The target is a DUF3347 domain-containing protein from Dysgonomonas.

Target sequence: MKAVDLRKSVVLVFTILLSSMAAFAQNDKRTEAAKEAATLLTNTMAESLDLTQDQKEAVAKYNTAYTMVLFTTTPLSDDMVKEFDSTLDTNLKGVLNDEQYTIWSEKKNDWLTIIKQKVPKEELPE

Starting antibody Fv, numbered sequentially along each chain: VH: QVQLVQSGAEVKKPGASVKVSCKASGYLSLVDDINWVRQAPGQGLEWMGSILIGFGSTQYDKKFQGRVTMTRDTSISTAYMELSRLRSDDTAVYYCARQSFFGPNSGQSAVWGQGTTVTVSS VL: DIQMTQSPSFLSASVGDRVTITCRASQGKSDQFAWYQQKPEKAPKRLIYAASNLDSGVPSRFSGSGSGTEFTLTISSLQPEDFATYYCQQNFLGRYTFGQGTKLEIK

Predicted structure:
Amino acid sequence: MKAVDLRKSVVLVFTILLSSMAAFAQNDKRTEAAKEAATLLTNTMAESLDLTQDQKEAVAKYNTAYTMVLFTTTPLSDDMVKEFDSTLDTNLKGVLNDEQYTIWSEKKNDWLTIIKQKVPKEELPE
Amino acid sequence: QVQLVQSGAEVKKPGASVKVSCKASGYLSLVDDINWVRQAPGQGLEWMGSILIGFGSTQYDKKFQGRVTMTRDTSISTAYMELSRLRSDDTAVYYCARQSFFGPNSGQSAVWGQGTTVTVSS
Amino acid sequence: DIQMTQSPSFLSASVGDRVTITCRASQGKSDQFAWYQQKPEKAPKRLIYAASNLDSGVPSRFSGSGSGTEFTLTISSLQPEDFATYYCQQNFLGRYTFGQGTKLEIK
């Protein structure tokens, strides 16, 4: 009679542990996806804006911080995305010269749309 | 509110190394940048370098290149600065300062540690 | 290399005075320019970021302005707690440069 209750308890504990490990693995994948997206954006900007090496280093830092928050913030709201976009724009304005910033302003929506399409879908409803 | 707590004062001989720690009371976000700034007695502020917590990427001022190493341990929310081959003119207060580039408080605050006095004397 | 020069290096003033501190940079952009206050035996405190934005909790008597290579910190009516050393700072390509400082003393 008590044997059935013990089996349910063991299954429940095992299920909880597996769910925690799966959530951890998903966060690692989000972080790796963020790194890849930052590299894509940075290389695109380096070519299109003719960045110097020192500019590319600074741009890489800001793009990485942007993709990290964008890809690892859950749940992600439209207001958060607008704030992240605005913050990236402000940071890049400090790195780019006026001509480069003009080109960035013209192309950023197209470039950031590609990045946003790479954001991992939400996996755990709450 | 995040607070930064640095390791205690150090007295070193010339030629030695010093490693200063900077621990956050909460956690260091992956998008936090930790800057290290020193101030010799009666002198101004001198930037030494920075580390981006998420990837550990560093930038060093040329004056310290080859003598400074900045690291972090995200599991204990701590950043480190190590300065080698110490000279008497490395006597200073060493500060860590945090700025978050993204998140709810991005661009709104810079949080500084209390400073760590390093004295280099024979 | 960025060079940052503050004027004046020392300033003597009375409570209620309006004071202006100027910082000249060899190059840079206003979006990466900041002002710090430091009191004796204390860590610096940021007052102004992006040349003109007040940090949270900073009194409105502080203001920043400027563009290009010349930037200004103004205190519209000095208070007793404002006597300190002030530093301008620029973040250029992720690298910080500080001015040499301006010590503001009571007259």

All structures and changes in binding described here are computational predictions, untested by experiment.

## Trial 1: heavy-chain 102

Problem: The starting design is the current lead. What does heavy-chain p.Phe102His, in CDR-H3, do to it?

Solution: Computed binding goes down, and the change is dropped. Phe102 lies against a largely nonpolar patch formed by target Ala65, Tyr66, Val69, Phe84 and Thr87. The variant cannot be placed reliably on the target, but the smaller, more polar histidine ring probably suits this patch poorly.

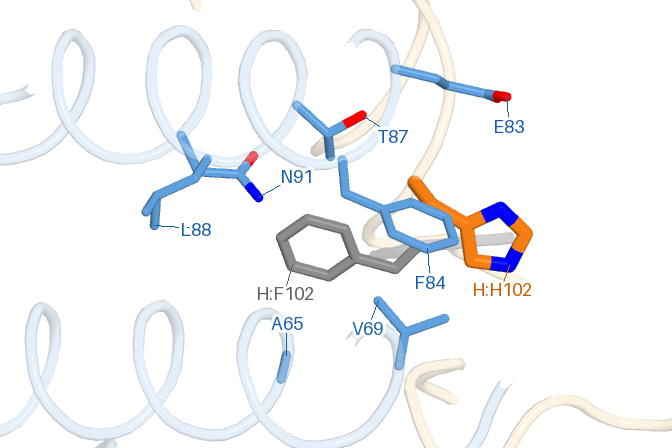
Heavy-chain p.Phe102His, with the old side chain gray, the new one orange, and target residues including Ala65, Val69, Phe84 and Thr87 blue. In every panel, a dashed line is a polar contact in that particular model; some don't hold up in repeat predictions, and the text doesn't count them.

## Trial 2: heavy-chain 30

Problem: How does heavy-chain p.Leu30Pro fare in CDR-H1?

Solution: Computed binding stays about level, so leucine remains. Leu30 rests on target Met68, whereas proline only grazes target Met21. That particular leucine contact appears dispensable.

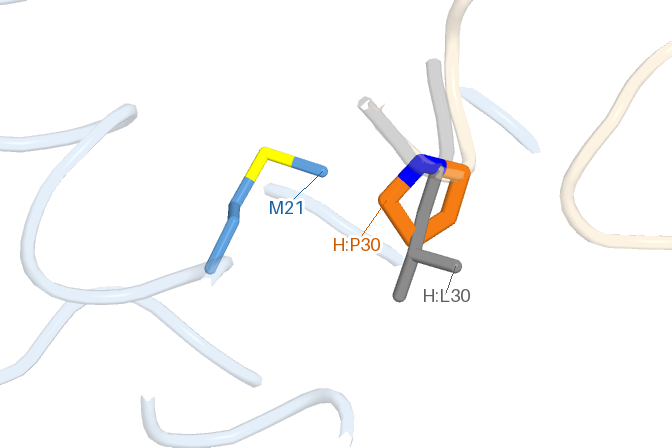
Heavy-chain p.Leu30Pro with target Met21, the old binder overlaid on the new pose.

## Trial 3: heavy-chain 31 and 59

Problem: What follows from heavy-chain p.Val31Met + p.Gln59Lys, in CDR-H1 and CDR-H2?

Solution: The pair sends computed binding down and is discarded. Val31 touches target Ala65, Met68 and Val69, and Gln59 hydrogen-bonds to target Lys61. The variant's placement is uncertain. Methionine may crowd the helix, or the new lysine may repel Lys61, but the two effects cannot be separated.

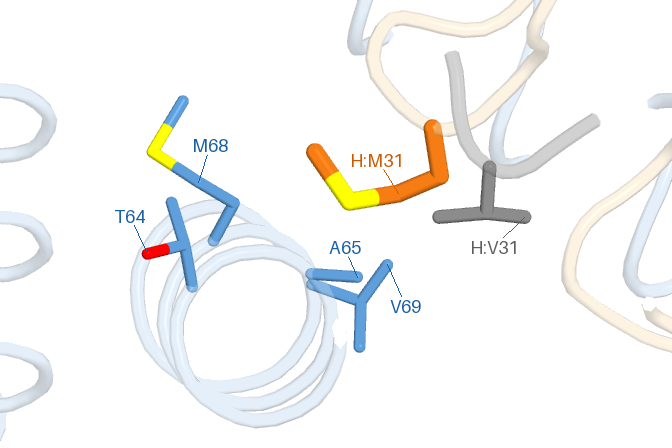
Heavy-chain p.Val31Met with target Thr64, Ala65, Met68 and Val69.

## Trial 4: heavy-chain 30

Problem: What happens when heavy-chain p.Leu30Asp puts a charge in CDR-H1?

Solution: Computed binding goes down, and leucine stays. No dependable pose shows what replaces its contact with target Met68. Since proline is tolerated, the likely cost is a carboxylate beside a nonpolar surface, more than the loss of leucine.

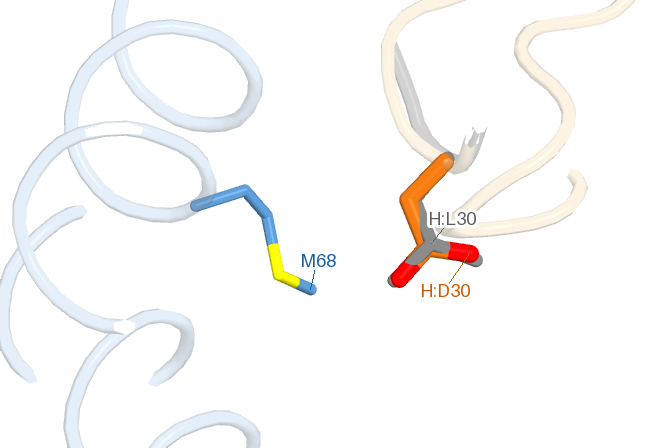
Heavy-chain p.Leu30Asp with target Met68.

## Trial 5: light-chain 31

Problem: What is the effect of removing a CDR-L1 charge with light-chain p.Asp31Asn?

Solution: Computed binding hardly moves, and the current lead stands. Neither side chain keeps a consistent contact with the target, so the charge probably has little to act on.

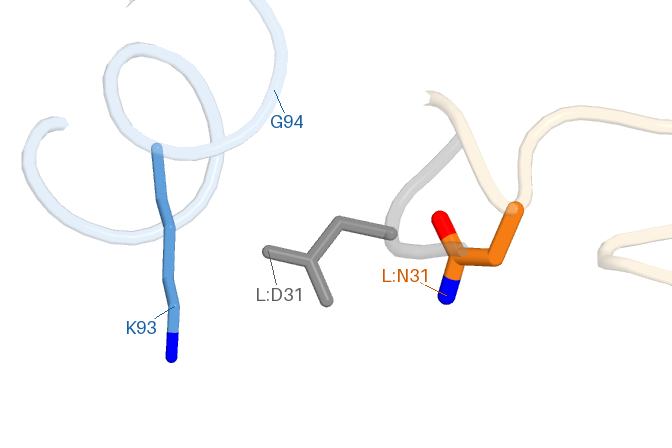
Light-chain p.Asp31Asn with target Lys93 and Gly94.

## Trial 6: heavy-chain 55

Problem: Heavy-chain p.Phe55Asp trades a ring for a carboxylate in CDR-H2. What results?

Solution: Computed binding goes up sharply, making this the current lead. Phenylalanine contacts target Lys35, Thr64 and Met68. Aspartate keeps Lys35 and Thr64, while both it and heavy-chain Val31 let go of Met68. A small acidic group plausibly suits the positive lysine and polar threonine better, although no salt bridge is modeled.

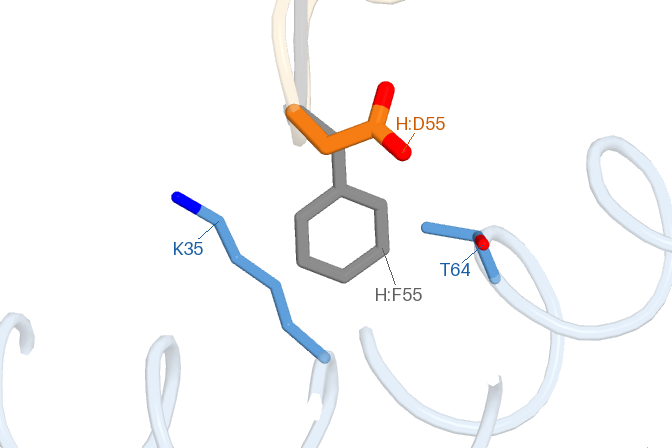
Heavy-chain p.Phe55Asp with target Lys35 and Thr64, the old binder overlaid on the new pose.

## Trial 7: heavy-chain 31

Problem: How does the current lead respond to heavy-chain p.Val31Ala in CDR-H1?

Solution: Computed binding goes up by a large margin, and alanine is carried forward. Both residues sit against target Ala65, so the contacts alone do not explain the gain. Perhaps removing valine's branches lets the loop settle more comfortably against the helix.

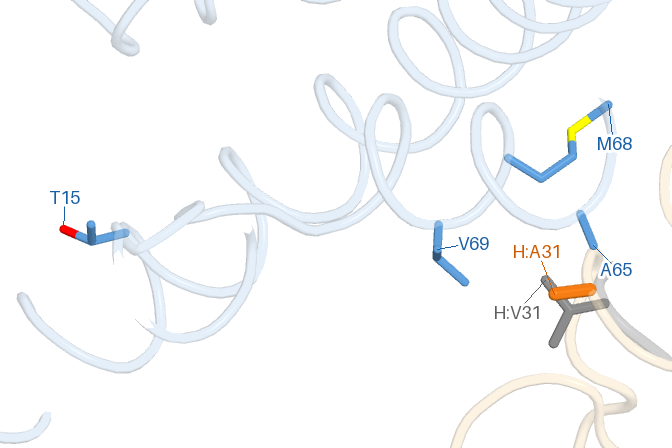
Heavy-chain p.Val31Ala with target Thr15, Ala65, Met68 and Val69.

## Trial 8: heavy-chain 55

Problem: What does heavy-chain p.Asp55Ile do in CDR-H2?

Solution: It drives computed binding far down, so aspartate stays. Isoleucine holds on to target Thr64 but loses Lys35, and heavy-chain Leu52 comes away from target Lys61. With phenylalanine also faring poorly, this position seems to disfavor hydrophobic bulk.

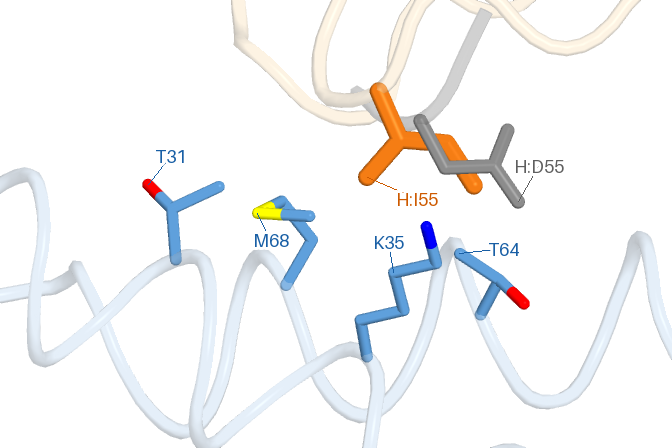
Heavy-chain p.Asp55Ile with target Thr31, Lys35, Thr64 and Met68.

## Trial 9: heavy-chain 54 and light-chain 95

Problem: What comes of heavy-chain p.Gly54Pro + light-chain p.Arg95Lys, in CDR-H2 and CDR-L3?

Solution: Computed binding goes down steeply, and the pair is dropped. Gly54 only brushes target Thr31, Lys35 and Met68, whereas proline presses on Met68. Arg95 forms a salt bridge with target Glu57, while lysine finds no lasting partner.

Elsewhere, heavy-chain Leu30 shifts from target Met68 to Thr72, and light-chain Asn91 gains a hydrogen bond to target Tyr62. Heavy-chain Asp55 loses target Thr64, and light-chain Leu93 loses target Asp54. Proline's rigid backbone may cause this rearrangement, but neither change is tested alone.

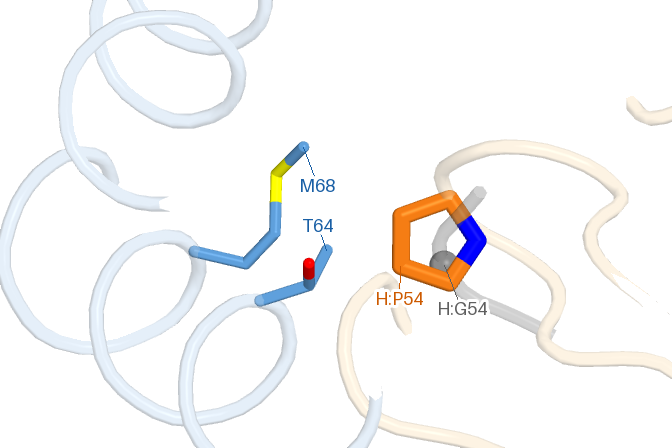
Heavy-chain p.Gly54Pro with target Thr64 and Met68.

## Trial 10: heavy-chain 101 and light-chain 95

Problem: What comes of heavy-chain p.Phe101Leu + light-chain p.Arg95Lys, in CDR-H3 and CDR-L3?

Solution: Computed binding goes up, and both changes enter the current lead. Leucine meets target Lys61, Tyr62 and Ala65 as phenylalanine does, and neighboring heavy-chain Phe102 now also reaches target Leu88. Lys95 again gives up the salt bridge to target Glu57. The smaller leucine may let CDR-H3 seat more closely, though the credit belongs to the pair.

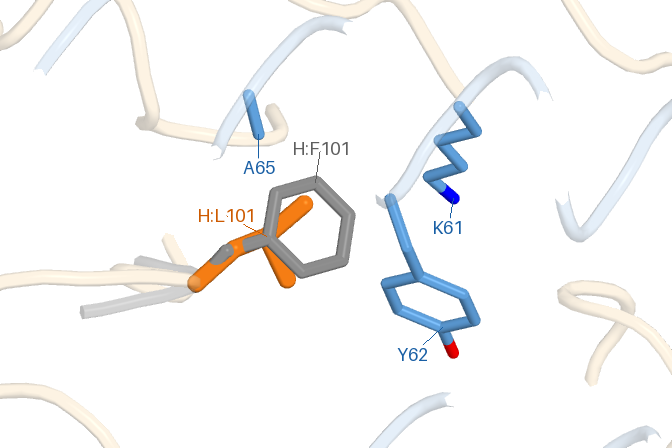
Heavy-chain p.Phe101Leu with target Lys61, Tyr62 and Ala65.

## Trial 11: light-chain 31

Problem: How does light-chain p.Asp31Thr fare in CDR-L1?

Solution: Computed binding is essentially unchanged, and aspartate is retained. Either residue merely skims target Gly94. Together with the asparagine result, this suggests a tolerant position at the rim of the interface.

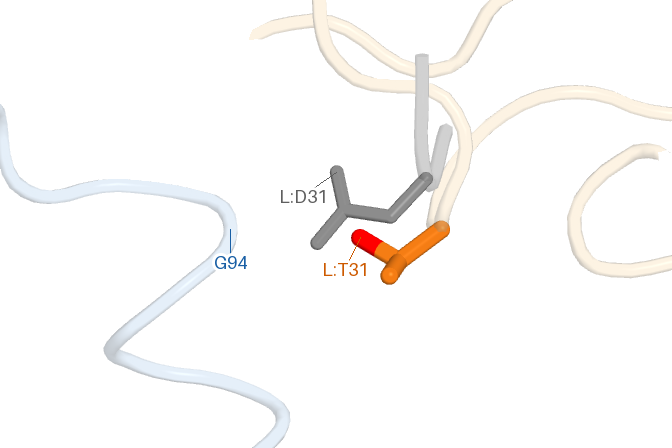
Light-chain p.Asp31Thr with target Gly94.

## Trial 12: heavy-chain 52 and light-chain 93

Problem: What is the effect of heavy-chain p.Leu52Asn + light-chain p.Leu93Ile, in CDR-H2 and CDR-L3?

Solution: Together they take computed binding far down, and neither is kept. Leu52 leans on target Thr64, but asparagine makes no stable contact. Leu93 lies against target Asp54, Gln55 and Val95, whereas isoleucine meets Ala58 instead.

Heavy-chain Asp55 also loses target Thr64, heavy-chain Leu101 loses target Lys61, and light-chain Lys29 loses its hydrogen bond to the backbone of target Lys93. Added polarity at 52, altered branching at 93, or both may unsettle the fit.

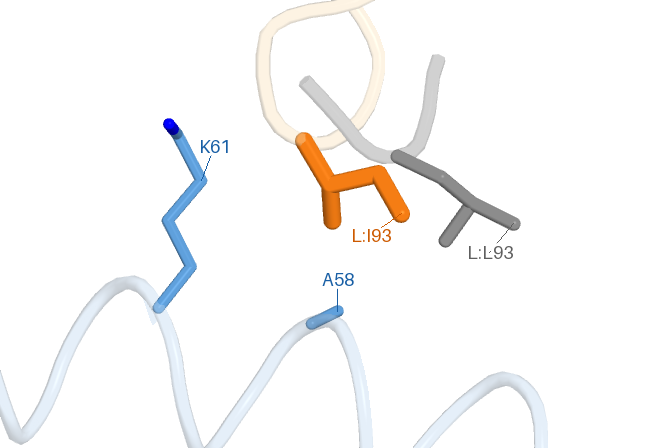
Light-chain p.Leu93Ile with target Ala58 and Lys61, the old binder overlaid on the new pose.

## Trial 13: heavy-chain 55

Problem: What happens with heavy-chain p.Asp55His in CDR-H2?

Solution: Computed binding goes down, leaving aspartate in place. Histidine still touches target Lys35 and Thr64, but the hydrogen bond from light-chain Lys29 to the backbone of target Lys93 disappears. Histidine is larger and mostly neutral, so polarity alone seems insufficient to replace aspartate.

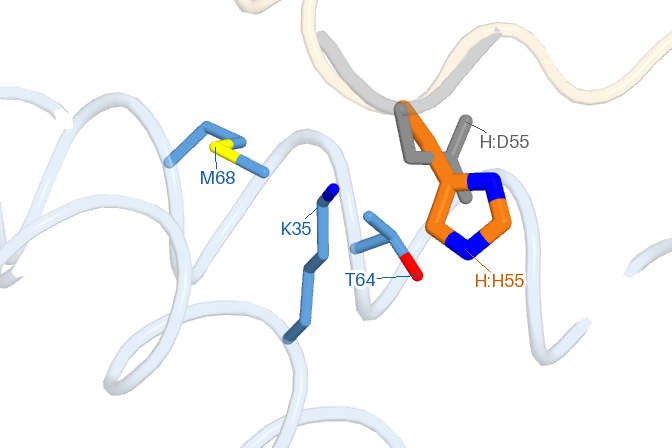
Heavy-chain p.Asp55His with target Lys35, Thr64 and Met68.

## Trial 14: heavy-chain 30

Problem: With alanine now next to it in CDR-H1, what does heavy-chain p.Leu30Pro do?

Solution: Computed binding again holds steady, and leucine stays. This time proline rests on target Met68 just as leucine does, suggesting that either nonpolar side chain serves.

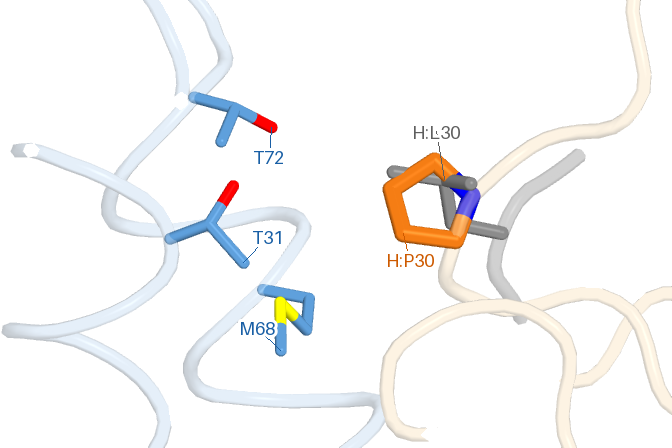
Heavy-chain p.Leu30Pro with target Thr31, Met68 and Thr72.

## Trial 15: heavy-chain 55 and 101

Problem: What follows from heavy-chain p.Asp55Asn + p.Leu101Phe, in CDR-H2 and CDR-H3?

Solution: With this pair computed binding goes down, so the current lead stands. The contacts offer no explanation: position 55 still meets target Lys35 and Thr64, and position 101 still meets target Lys61, Tyr62 and Ala65. A cost from losing the charge or from restoring the ring would each fit earlier trials.

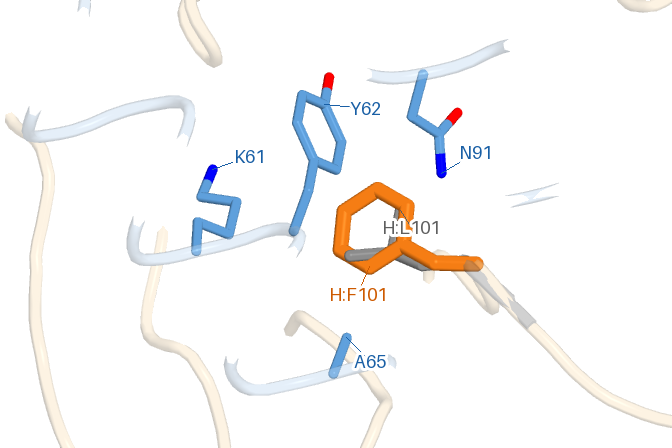
Heavy-chain p.Leu101Phe with target Lys61, Tyr62, Ala65 and Asn91.

## Trial 16: light-chain 94

Problem: Light-chain p.Gly94Glu adds an acidic side chain to CDR-L3. What results?

Solution: Computed binding stays about the same, and glycine is kept. Glycine lightly touches target Ala58, Lys61 and Tyr62. Glutamate packs against them, forming a salt bridge with Lys61 and a hydrogen bond to Tyr62, but heavy-chain Gln59 loses its own hydrogen bond to Lys61. That exchange, and the cost of stripping water from a charge, may cancel the gain.

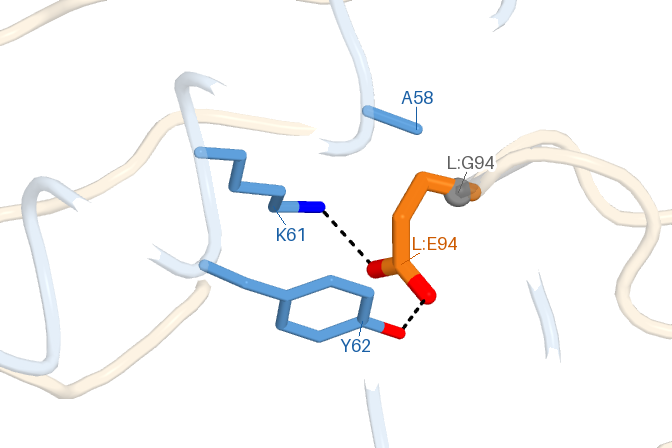
Light-chain p.Gly94Glu with target Ala58, Lys61 and Tyr62.

## Trial 17: light-chain 93

Problem: How does the current lead respond to light-chain p.Leu93Asn in CDR-L3?

Solution: There is little movement in computed binding, and leucine remains. Asparagine keeps the contacts with target Asp54 and Gln55 but loses Val95. Its amide may suit those polar neighbors well enough to compensate.

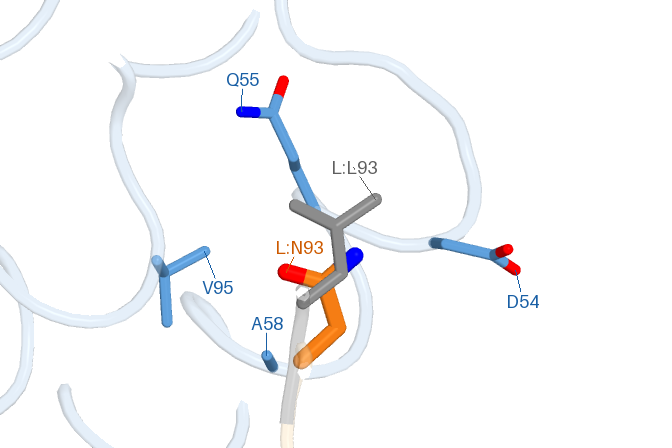
Light-chain p.Leu93Asn with target Asp54, Gln55, Ala58 and Val95.

## What the predictions favor

The best design overall is that of trial 10, with computed binding far above the start. It carries heavy-chain p.Val31Ala + p.Phe55Asp + p.Phe101Leu and light-chain p.Arg95Lys.

Final sequence: VH: QVQLVQSGAEVKKPGASVKVSCKASGYLSLADDINWVRQAPGQGLEWMGSILIGDGSTQYDKKFQGRVTMTRDTSISTAYMELSRLRSDDTAVYYCARQSLFGPNSGQSAVWGQGTTVTVSS VL: DIQMTQSPSFLSASVGDRVTITCRASQGKSDQFAWYQQKPEKAPKRLIYAASNLDSGVPSRFSGSGSGTEFTLTISSLQPEDFATYYCQQNFLGKYTFGQGTKLEIK

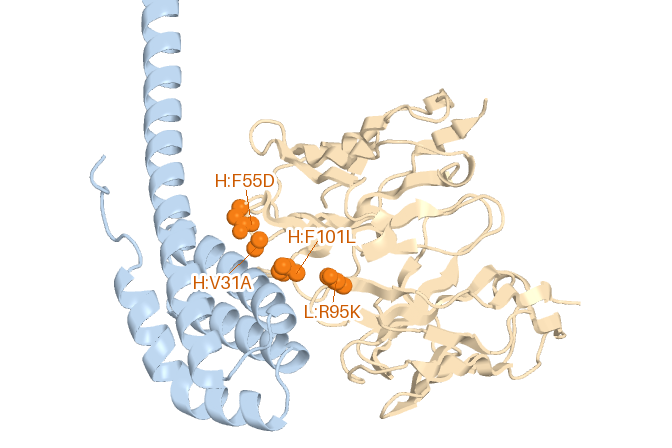
The whole final complex, with the target pale blue, the binder pale orange, and side chains that differ from the start as orange spheres.

On this mostly helical site, the predictions favor a hydrophobic CDR-H3 center. Heavy-chain Phe102 covers the patch around target Tyr66, Val69, Phe84 and Leu88, with Leu101 beside it, though leucine's advantage is seen only in paired changes. They also favor a very small side chain at heavy-chain 31, facing target Ala65, and a small acidic one at heavy-chain 55, beside target Lys35 and Thr64.

Around these, heavy-chain Asp33 and Gln59 engage target Lys61 through a salt bridge and a hydrogen bond, heavy-chain Leu52 covers target Thr64, and light-chain Lys29 hydrogen-bonds to the backbone of target Lys93 and Leu96. None of these is varied alone. There is latitude for proline at heavy-chain 30 and, in the light chain, for small polar residues at 31, asparagine at 93 and glutamate at 94.

The predictions argue against histidine at heavy-chain 102, aspartate at heavy-chain 30, and phenylalanine, isoleucine or histidine at heavy-chain 55. Heavy-chain Met31, Asn52, Pro54, Asn55 and Lys59 and light-chain Ile93 deserve caution, though each appears only within an unfavorable pair. Overall, matching size and charge to the local surface seems to do more for predicted binding than simply adding contacts.